# Fitting a helical minibinder to a bacterial SprT-like protein

The site on this bacterial SprT-like domain-containing protein posed a problem of mixed chemistry. Greasy phenylalanines and methionines lay among charged side chains and backbone polar groups, spread over helices and loops. A binder had to cover the former while accommodating the latter.

Target sequence: MIFYVTGKCKNKDVVEQYVINCLKYLNLHRMTSKSVIINFKNKVEGDAQGYCFAIEKDAEVTISKTWDGRKLTFMEQMQTLAHELVHVKQYFRNELSYGETGDFCWKKRNAGGYKYENQPWEKEAFKMEKEIFVECFPFHMEIN

Starting binder, 63 residues: NLSILEIAQIAEEVKERLGIKDPDEYMKLANAFELSLEQSVEEVENMSQEEVRELYKKAMAAQ

Co-folded model of the target and the binder:
């Protein structure tokens, strides 16, 4: 998968290596016709920590540097990034979609009745983000 | 001032020395160190096991 890191972010080389590792962990790296833009913003609309949108072959992940009136640490932003990349996996594998009525569809069934904390795709993303961070963060990356 | 990679390296060393296996606990440790860690990589490498436990406790209590 082709990826681009956009927006002003510190430690861009670390972020790029982390994304490489995450895409391999999720088995997305072989989807060579698809792309993801990872955009860092000071604030995301609706005061979310992150956002994922996908259409056809292209995804956008947006990572907020602030949430609930405070700055997010770099480590918190990397955890959010893992969370949103799980959604990229869900979209590109046709597990999650946005139906004609505006409701989410999960594994090809209408899923509009869930509260956020009960959404199966969010439960998966919250569980996997922790495993991804531990396995994929480049703790030993050399920077000159 | 510690770089993000130095903080991450120390978090991994503390994880290994204390046998932390829970991903949630590890994520909390890395975040706590970003906020509060003052020691260098070398200082942590030279710590006794008891000193490492105290470093962990101090970081986690500051959250």
């Amino acid at each position: 998968m082709i990826f681009y890191v956009t927006g002003k972010c510190k430690n861009k080389d670390v972020v790029e290596q982390y994304v490489i590792n995450c895409l391999k962990y999720l088995n997305l790296h072989r989807m060579t016709s698809k792309s993801v833009i990872i955009n860092f913003k000071n604030k995301v609309e609706g005061d979310a920590q992150g956002y994922c949108f996908a259409i056809e072959k292209d995804a956008e992940v947006t990572i907020s540097k602030t949430w609930d009136g405070r700055k997010l640490t770099f480590m918190e932003q990397m955890q959010t990034l893992a969370h949103e990349l799980v959604h990229v996996k869900q979209y590109f594998r046709n597990e999650l979609s946005y139906g004609e009525t505006g409701d989410f569809c999960w594994k090809k069934r209408n899923a509009g009745g869930y509260k956020y904390e009960n959404q199966p795709w969010e439960k998966e993303a919250f569980k996997m983000e922790k495993e991804i961070f531990v396995e994929c963060f480049p703790f030993h990356m050399e920077i000159n | 001032n510690l770089s993000i990679l130095e903080i991450a390296q120390i978090a991994e060393e503390v994880k290994e020395r204390l046998g932390i296996k829970d991903p949630d606990e590890y994520m909390k440790l890395a975040n706590a160190f970003e906020l509060s860690l003052e020691q260098s990589v070398e200082e942590v490498e030279n710590m006794s096991q008891e000193e490492v436990r105290e470093l962990y406790k101090k970081a986690m209590a500051a959250q």

All structures and binding outcomes here are computational predictions, presumably sensible ones, and none was measured. Each round edited the best design so far and was judged against it, and only improvements were carried forward.

## The Thr73 region and the central surface

Round 1 made Glu34Pro in the binder's second helix. Glu34 had rested against target Thr73, Phe74 and Met75, hydrogen-bonding to the backbone of the last two. The model suggested that the edit left affinity far lower, and it could no longer place the binder reliably. Proline cannot reproduce those side-chain bonds and probably also disturbed the helix.

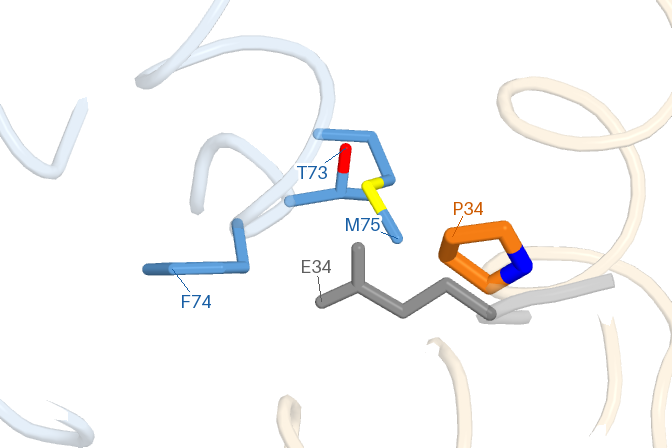
Glu34Pro beside Thr73, Phe74 and Met75, with the old side chain gray, the new one orange and target residues blue. These views use one predicted model apiece and draw its polar contacts as dashes; some don't hold up in repeat predictions, and the text doesn't count them.

Round 2 tried Glu34Gln at the same backbone-bonding position. The variant's predicted affinity decreased sharply, again with no dependable binding arrangement. Glutamine has nearly glutamate's shape, so the charge probably mattered. Target Phe74 and Met75 begin a helix, where exposed backbone NH groups welcome a carboxylate.

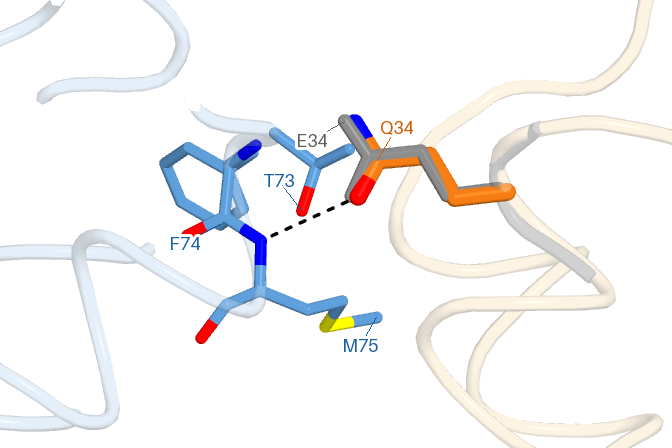
Glu34Gln beside target Thr73, Phe74 and Met75.

Round 3 made Ile7Ala in the first helix, where isoleucine had only grazed target Met75. The model classified it as affinity-reducing. Alanine made no lasting contact, and binder Ile4 lost target Asn11 and Met75, although binder Gln9 gained a backbone bond to target Phe139. Ile7 may have helped position its neighbours.

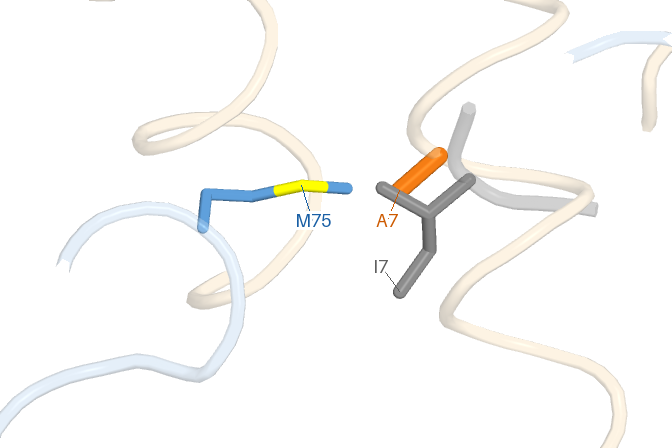
Ile7Ala near target Met75.

Round 4 introduced Leu35Phe in the second helix, where leucine had leaned on target Thr73. The computed guess was that it weakened binding. The ring found no stable partner, and binder Asn31 switched its hydrogen bond from target Thr73 to Gln79. Phenylalanine perhaps fitted this spot less well than leucine.

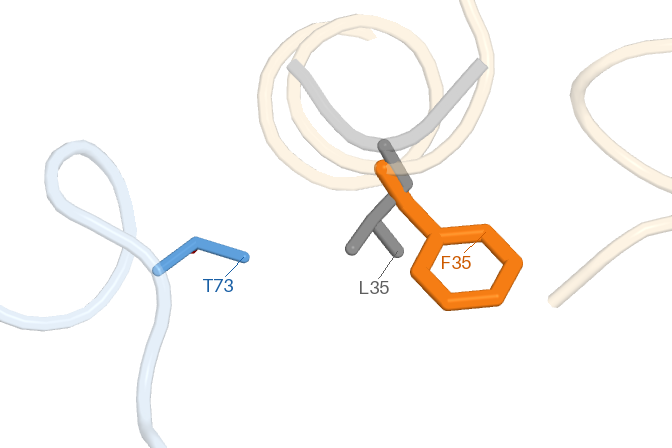
Leu35Phe near target Thr73.

Round 5 made Met27Asp, replacing a second-helix side chain that lay against target Gln79, Lys130 and Phe133. The predicted effect on binding was severely detrimental, and the binder's placement became uncertain. A short, charged group was probably a poor cover for Phe133, even with a lysine nearby.

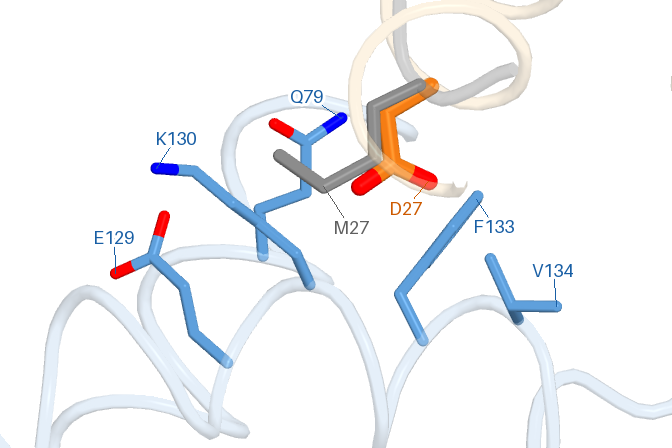
Met27Asp laid onto the earlier design's pose, near target Gln79, Lys130 and Phe133.

Round 6 combined Ile4Val + Glu34Gln. Ile4, in the first helix, had touched target Asn11, Phe74 and Met75, while Glu34 supplied its backbone bonds. Predicted affinity was badly compromised, and no trustworthy complex emerged. Glu34Gln had done as much alone, so valine's own effect remained unknown.

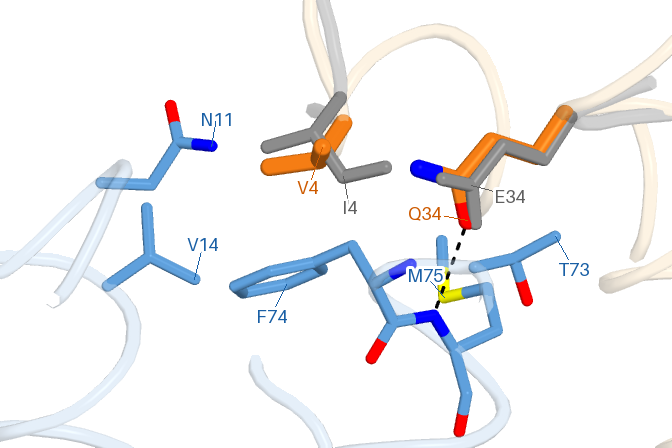
Ile4Val + Glu34Gln among target Asn11, Val14, Thr73, Phe74 and Met75.

## The two ends of the target chain and the surface beside them

Round 7 made Leu5Lys in the first helix, where leucine had contacted target Val14, Met141 and Ile143. The model suggested that affinity was now far higher, and the edit was kept. Lysine still lay against Val14 and added a salt bridge to target Asp13, while binder Pro23 gained target Val134. Its hydrocarbon stem and charged tip apparently suited a greasy patch bordered by an acid.

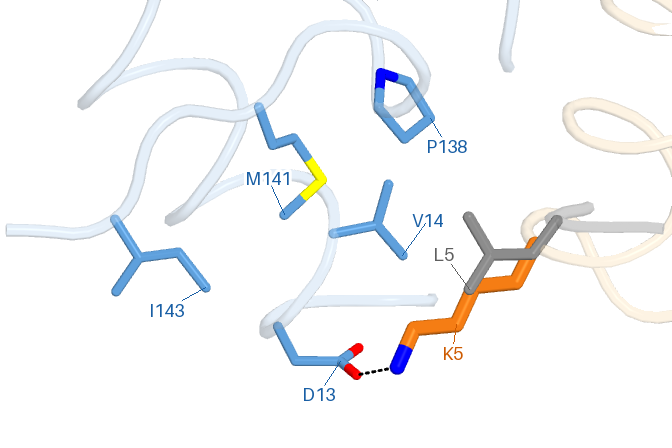
Leu5Lys among target Asp13, Val14, Met141 and Ile143.

Round 8 tested Met27Phe, at the position touching target Gln79, Lys130 and Phe133. The variant's predicted affinity increased, making it the best design so far. The ring gave up Lys130, retained Gln79 and Phe133, and reached target Met75 and Glu76. Taken with the aspartate result, this suggested a position that rewarded broad nonpolar coverage.

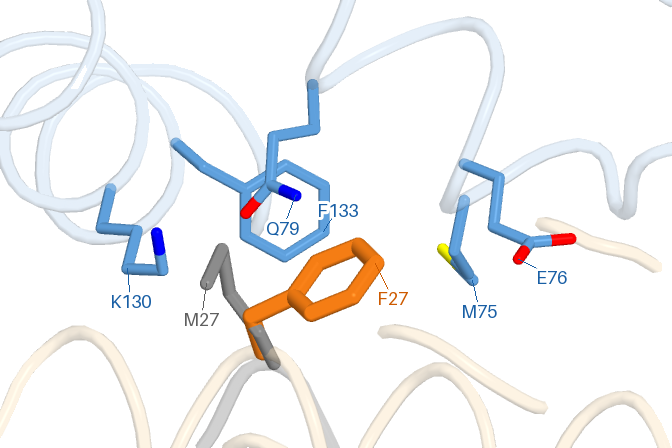
Met27Phe among target Met75, Glu76, Gln79, Lys130 and Phe133.

Round 9 paired Asn31Pro + Glu34Ser in the second helix. Asn31 had hydrogen-bonded to target Thr73, and Glu34 to the backbone just beyond it. The pair was classified as strongly affinity-reducing in the prediction, which settled on no convincing arrangement. Either a proline within the helix or the missing carboxylate could have been responsible.

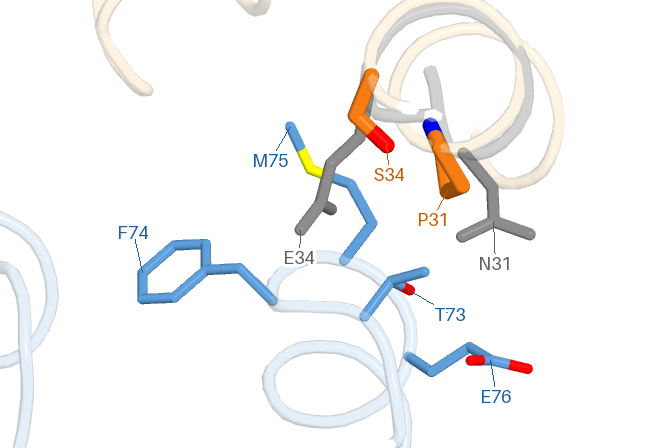
Asn31Pro + Glu34Ser laid onto the earlier design's pose, near target Thr73, Phe74 and Met75.

Round 10 made Gln9Arg + Glu12Phe in the first helix. Gln9 had lacked a consistent partner, and Glu12 had touched target Pro138 and Phe139. The model's guess was that the pair strengthened binding, and both were carried forward.

Arg9 bonded to the backbone of target Met141 and lay against Ile143, while Phe12 met target Phe139 and His140. Binder Lys5 gained a backbone bond to target Glu142 and, along with binder Glu6, contact with Ile143, though two second-helix contacts lapsed. A fuller grip on the target's tail was the likely benefit, but this round could not divide the credit.

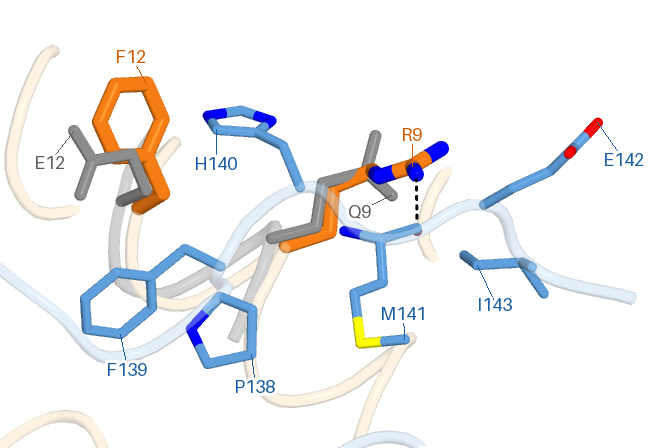
Gln9Arg + Glu12Phe along the target's tail, from Pro138 to Ile143.

## The Phe74 helix start and the tail loop

Round 11 made Glu34Tyr, replacing the carboxylate bonded to the backbone of target Phe74 and Met75. The modelled effect on binding was highly detrimental. Tyrosine touched both residues and Thr73 but made neither hydrogen bond, and binder Ala30 lost Met75. New contacts from binder Ile4 and Asn31 did not compensate, suggesting that packing was no substitute for those bonds.

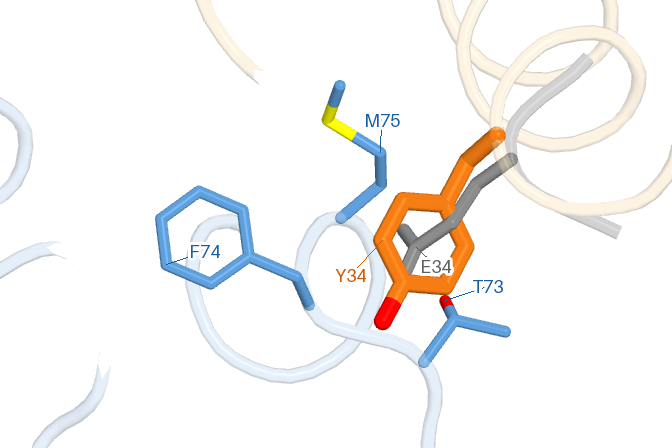
Glu34Tyr beside target Thr73, Phe74 and Met75.

Round 12 combined Asn31Ser + Leu35Phe, changing two residues that touched target Thr73, the asparagine through a hydrogen bond. Predicted affinity was greatly compromised. Serine merely brushed target Met75, and phenylalanine again found no regular partner. Binder Lys5 also lost the tail, despite a few gains elsewhere. Releasing Thr73 plausibly hurt, although serine's share was never isolated.

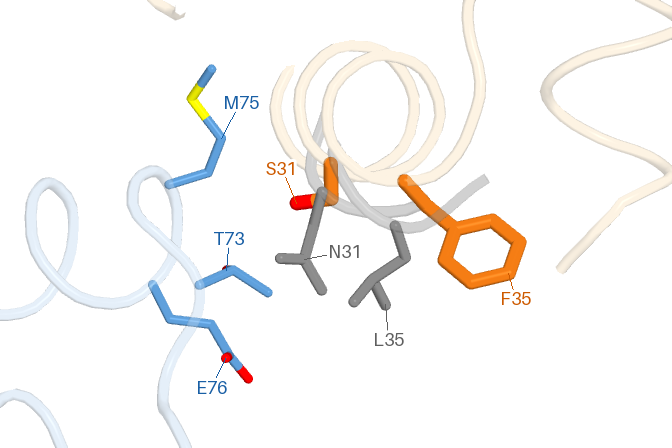
Asn31Ser + Leu35Phe near target Thr73, Met75 and Glu76.

Round 13 made the reversion Arg9Gln, removing the arginine that touched target Ile143 and bonded to the Met141 backbone. The model suggested that this left affinity lower. Glutamine retained Ile143 but lacked the bond, and binder Lys5 lost target Glu142 and Ile143. With Phe12 unchanged, this showed a contribution from arginine itself, probably through its reach and hydrogen-bond donors.

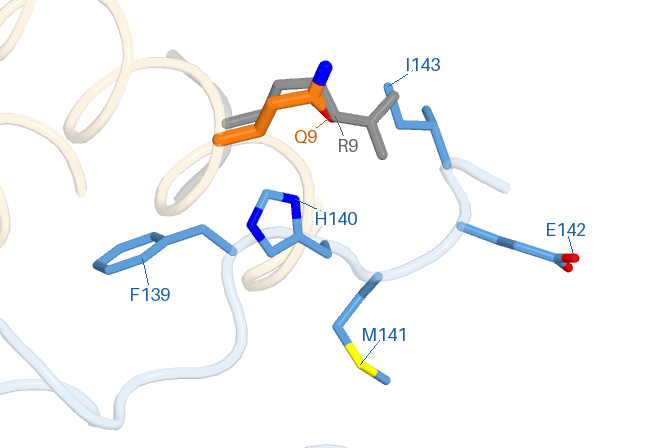
Arg9Gln beside target Met141, Glu142 and Ile143.

Round 14 tried Glu34Leu at the position bonded to the target's Phe74 and Met75 backbone. The variant's computed affinity decreased steeply. Leucine still touched Thr73 and Phe74 but could not hydrogen-bond, and binder Ala30 again lost Met75. Like every other replacement here, it lacked the negative charge that this helix start seemed to need.

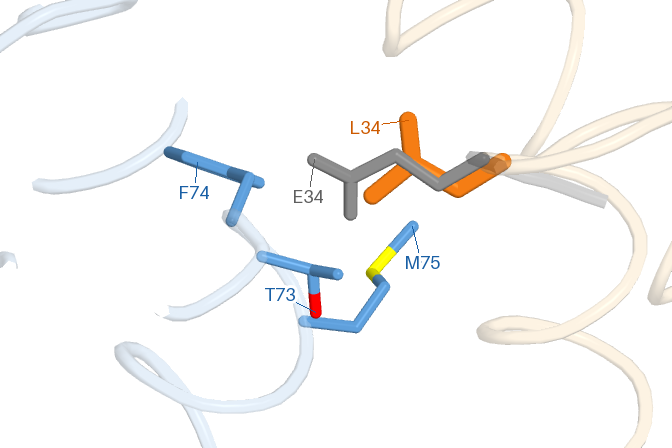
Glu34Leu beside target Thr73, Phe74 and Met75.

Round 15 made Ala8Tyr in the first helix, where alanine had sat against target Phe139. The model classified it as strongly affinity-reducing. Tyrosine touched target Phe137 and Pro138 and bonded to the Phe137 backbone, but binder Lys5 and Arg9 both lost their backbone bonds to the tail. The large ring probably wedged apart surfaces that alanine had allowed to meet.

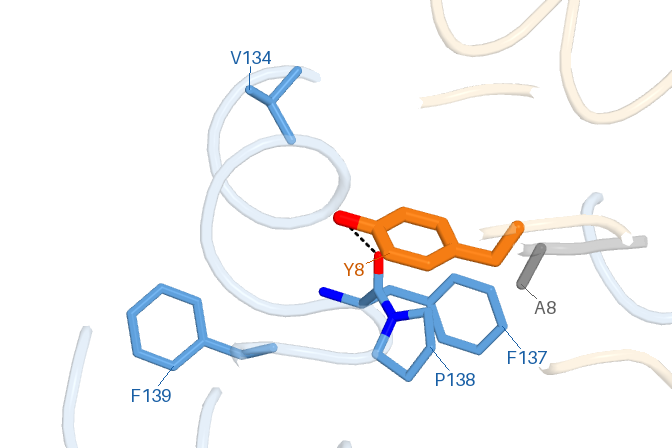
Ala8Tyr among target Phe137, Pro138 and Phe139.

## Around Thr73 and Phe133

Round 16 introduced Leu35Gln, at the leucine resting on target Thr73. The computed guess was that it weakened binding. Glutamine kept that contact, while the distant binder Arg9 lost its bond to target Met141. The local contacts did not explain the decline, although leucine had now outperformed both an aromatic and a polar replacement.

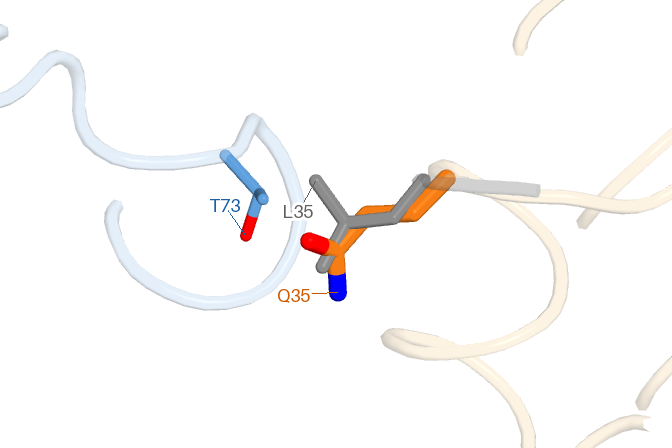
Leu35Gln beside target Thr73.

Round 17 made Ala30Ile in the second helix, where alanine had touched target Met75 and Phe133. The predicted effect on binding was detrimental. Isoleucine kept both contacts and added target Phe137, and binder Ile4 picked up Met75. The extra contacts left the loss unexplained, but a branched side chain may have crowded the site or suited the helix less well.

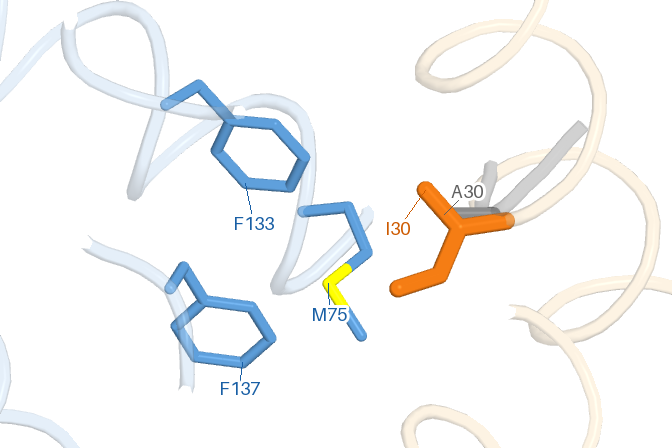
Ala30Ile among target Met75, Phe133 and Phe137.

## The assembled interface

The best design overall came from round 10 and carried Leu5Lys + Gln9Arg + Glu12Phe + Met27Phe. It was predicted to bind far better than the starting design, with a confidently modelled interface.

Final binder: NLSIKEIARIAFEVKERLGIKDPDEYFKLANAFELSLEQSVEEVENMSQEEVRELYKKAMAAQ

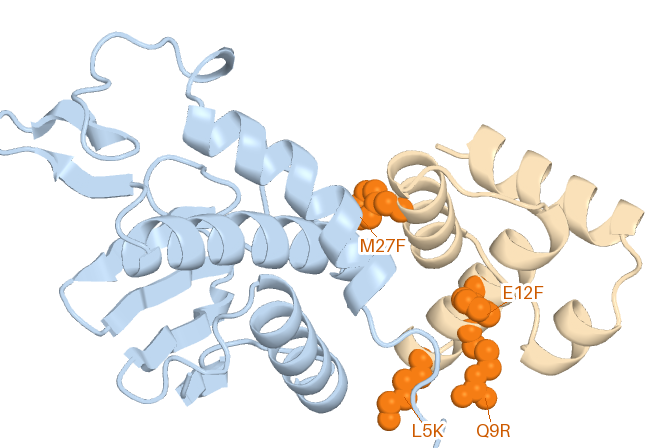
The final complex, with the target pale blue, the binder pale orange and side chains that differ from the start as orange spheres.

On the binder's second helix, the predictions favored glutamate at position 34, bonded to the backbone of target Phe74 and Met75. Beside it they favored keeping Asn31 and Leu35 against target Thr73, although Asn31 was never changed alone. Position 27 did best with an aromatic ring spanning target Met75 and Phe133. Binder Pro23, Asp24 and Tyr26 went untested but covered target Lys130, Val134 and Phe139, with Asp24 forming a salt bridge to the lysine.

On the first helix, the predictions favored long, positively charged side chains: Lys5 paired with target Asp13, and both Lys5 and Arg9 bonded to the tail's backbone. Binder Phe12 fitted beside target Phe139 and His140, though its separate value was unresolved. Ile7 was worth keeping despite its marginal contact.

The predictions argued against removing the carboxylate at binder position 34, putting aspartate at 27, or replacing the small alanines at 8 and 30 with bulky residues, even ones that offered new contacts.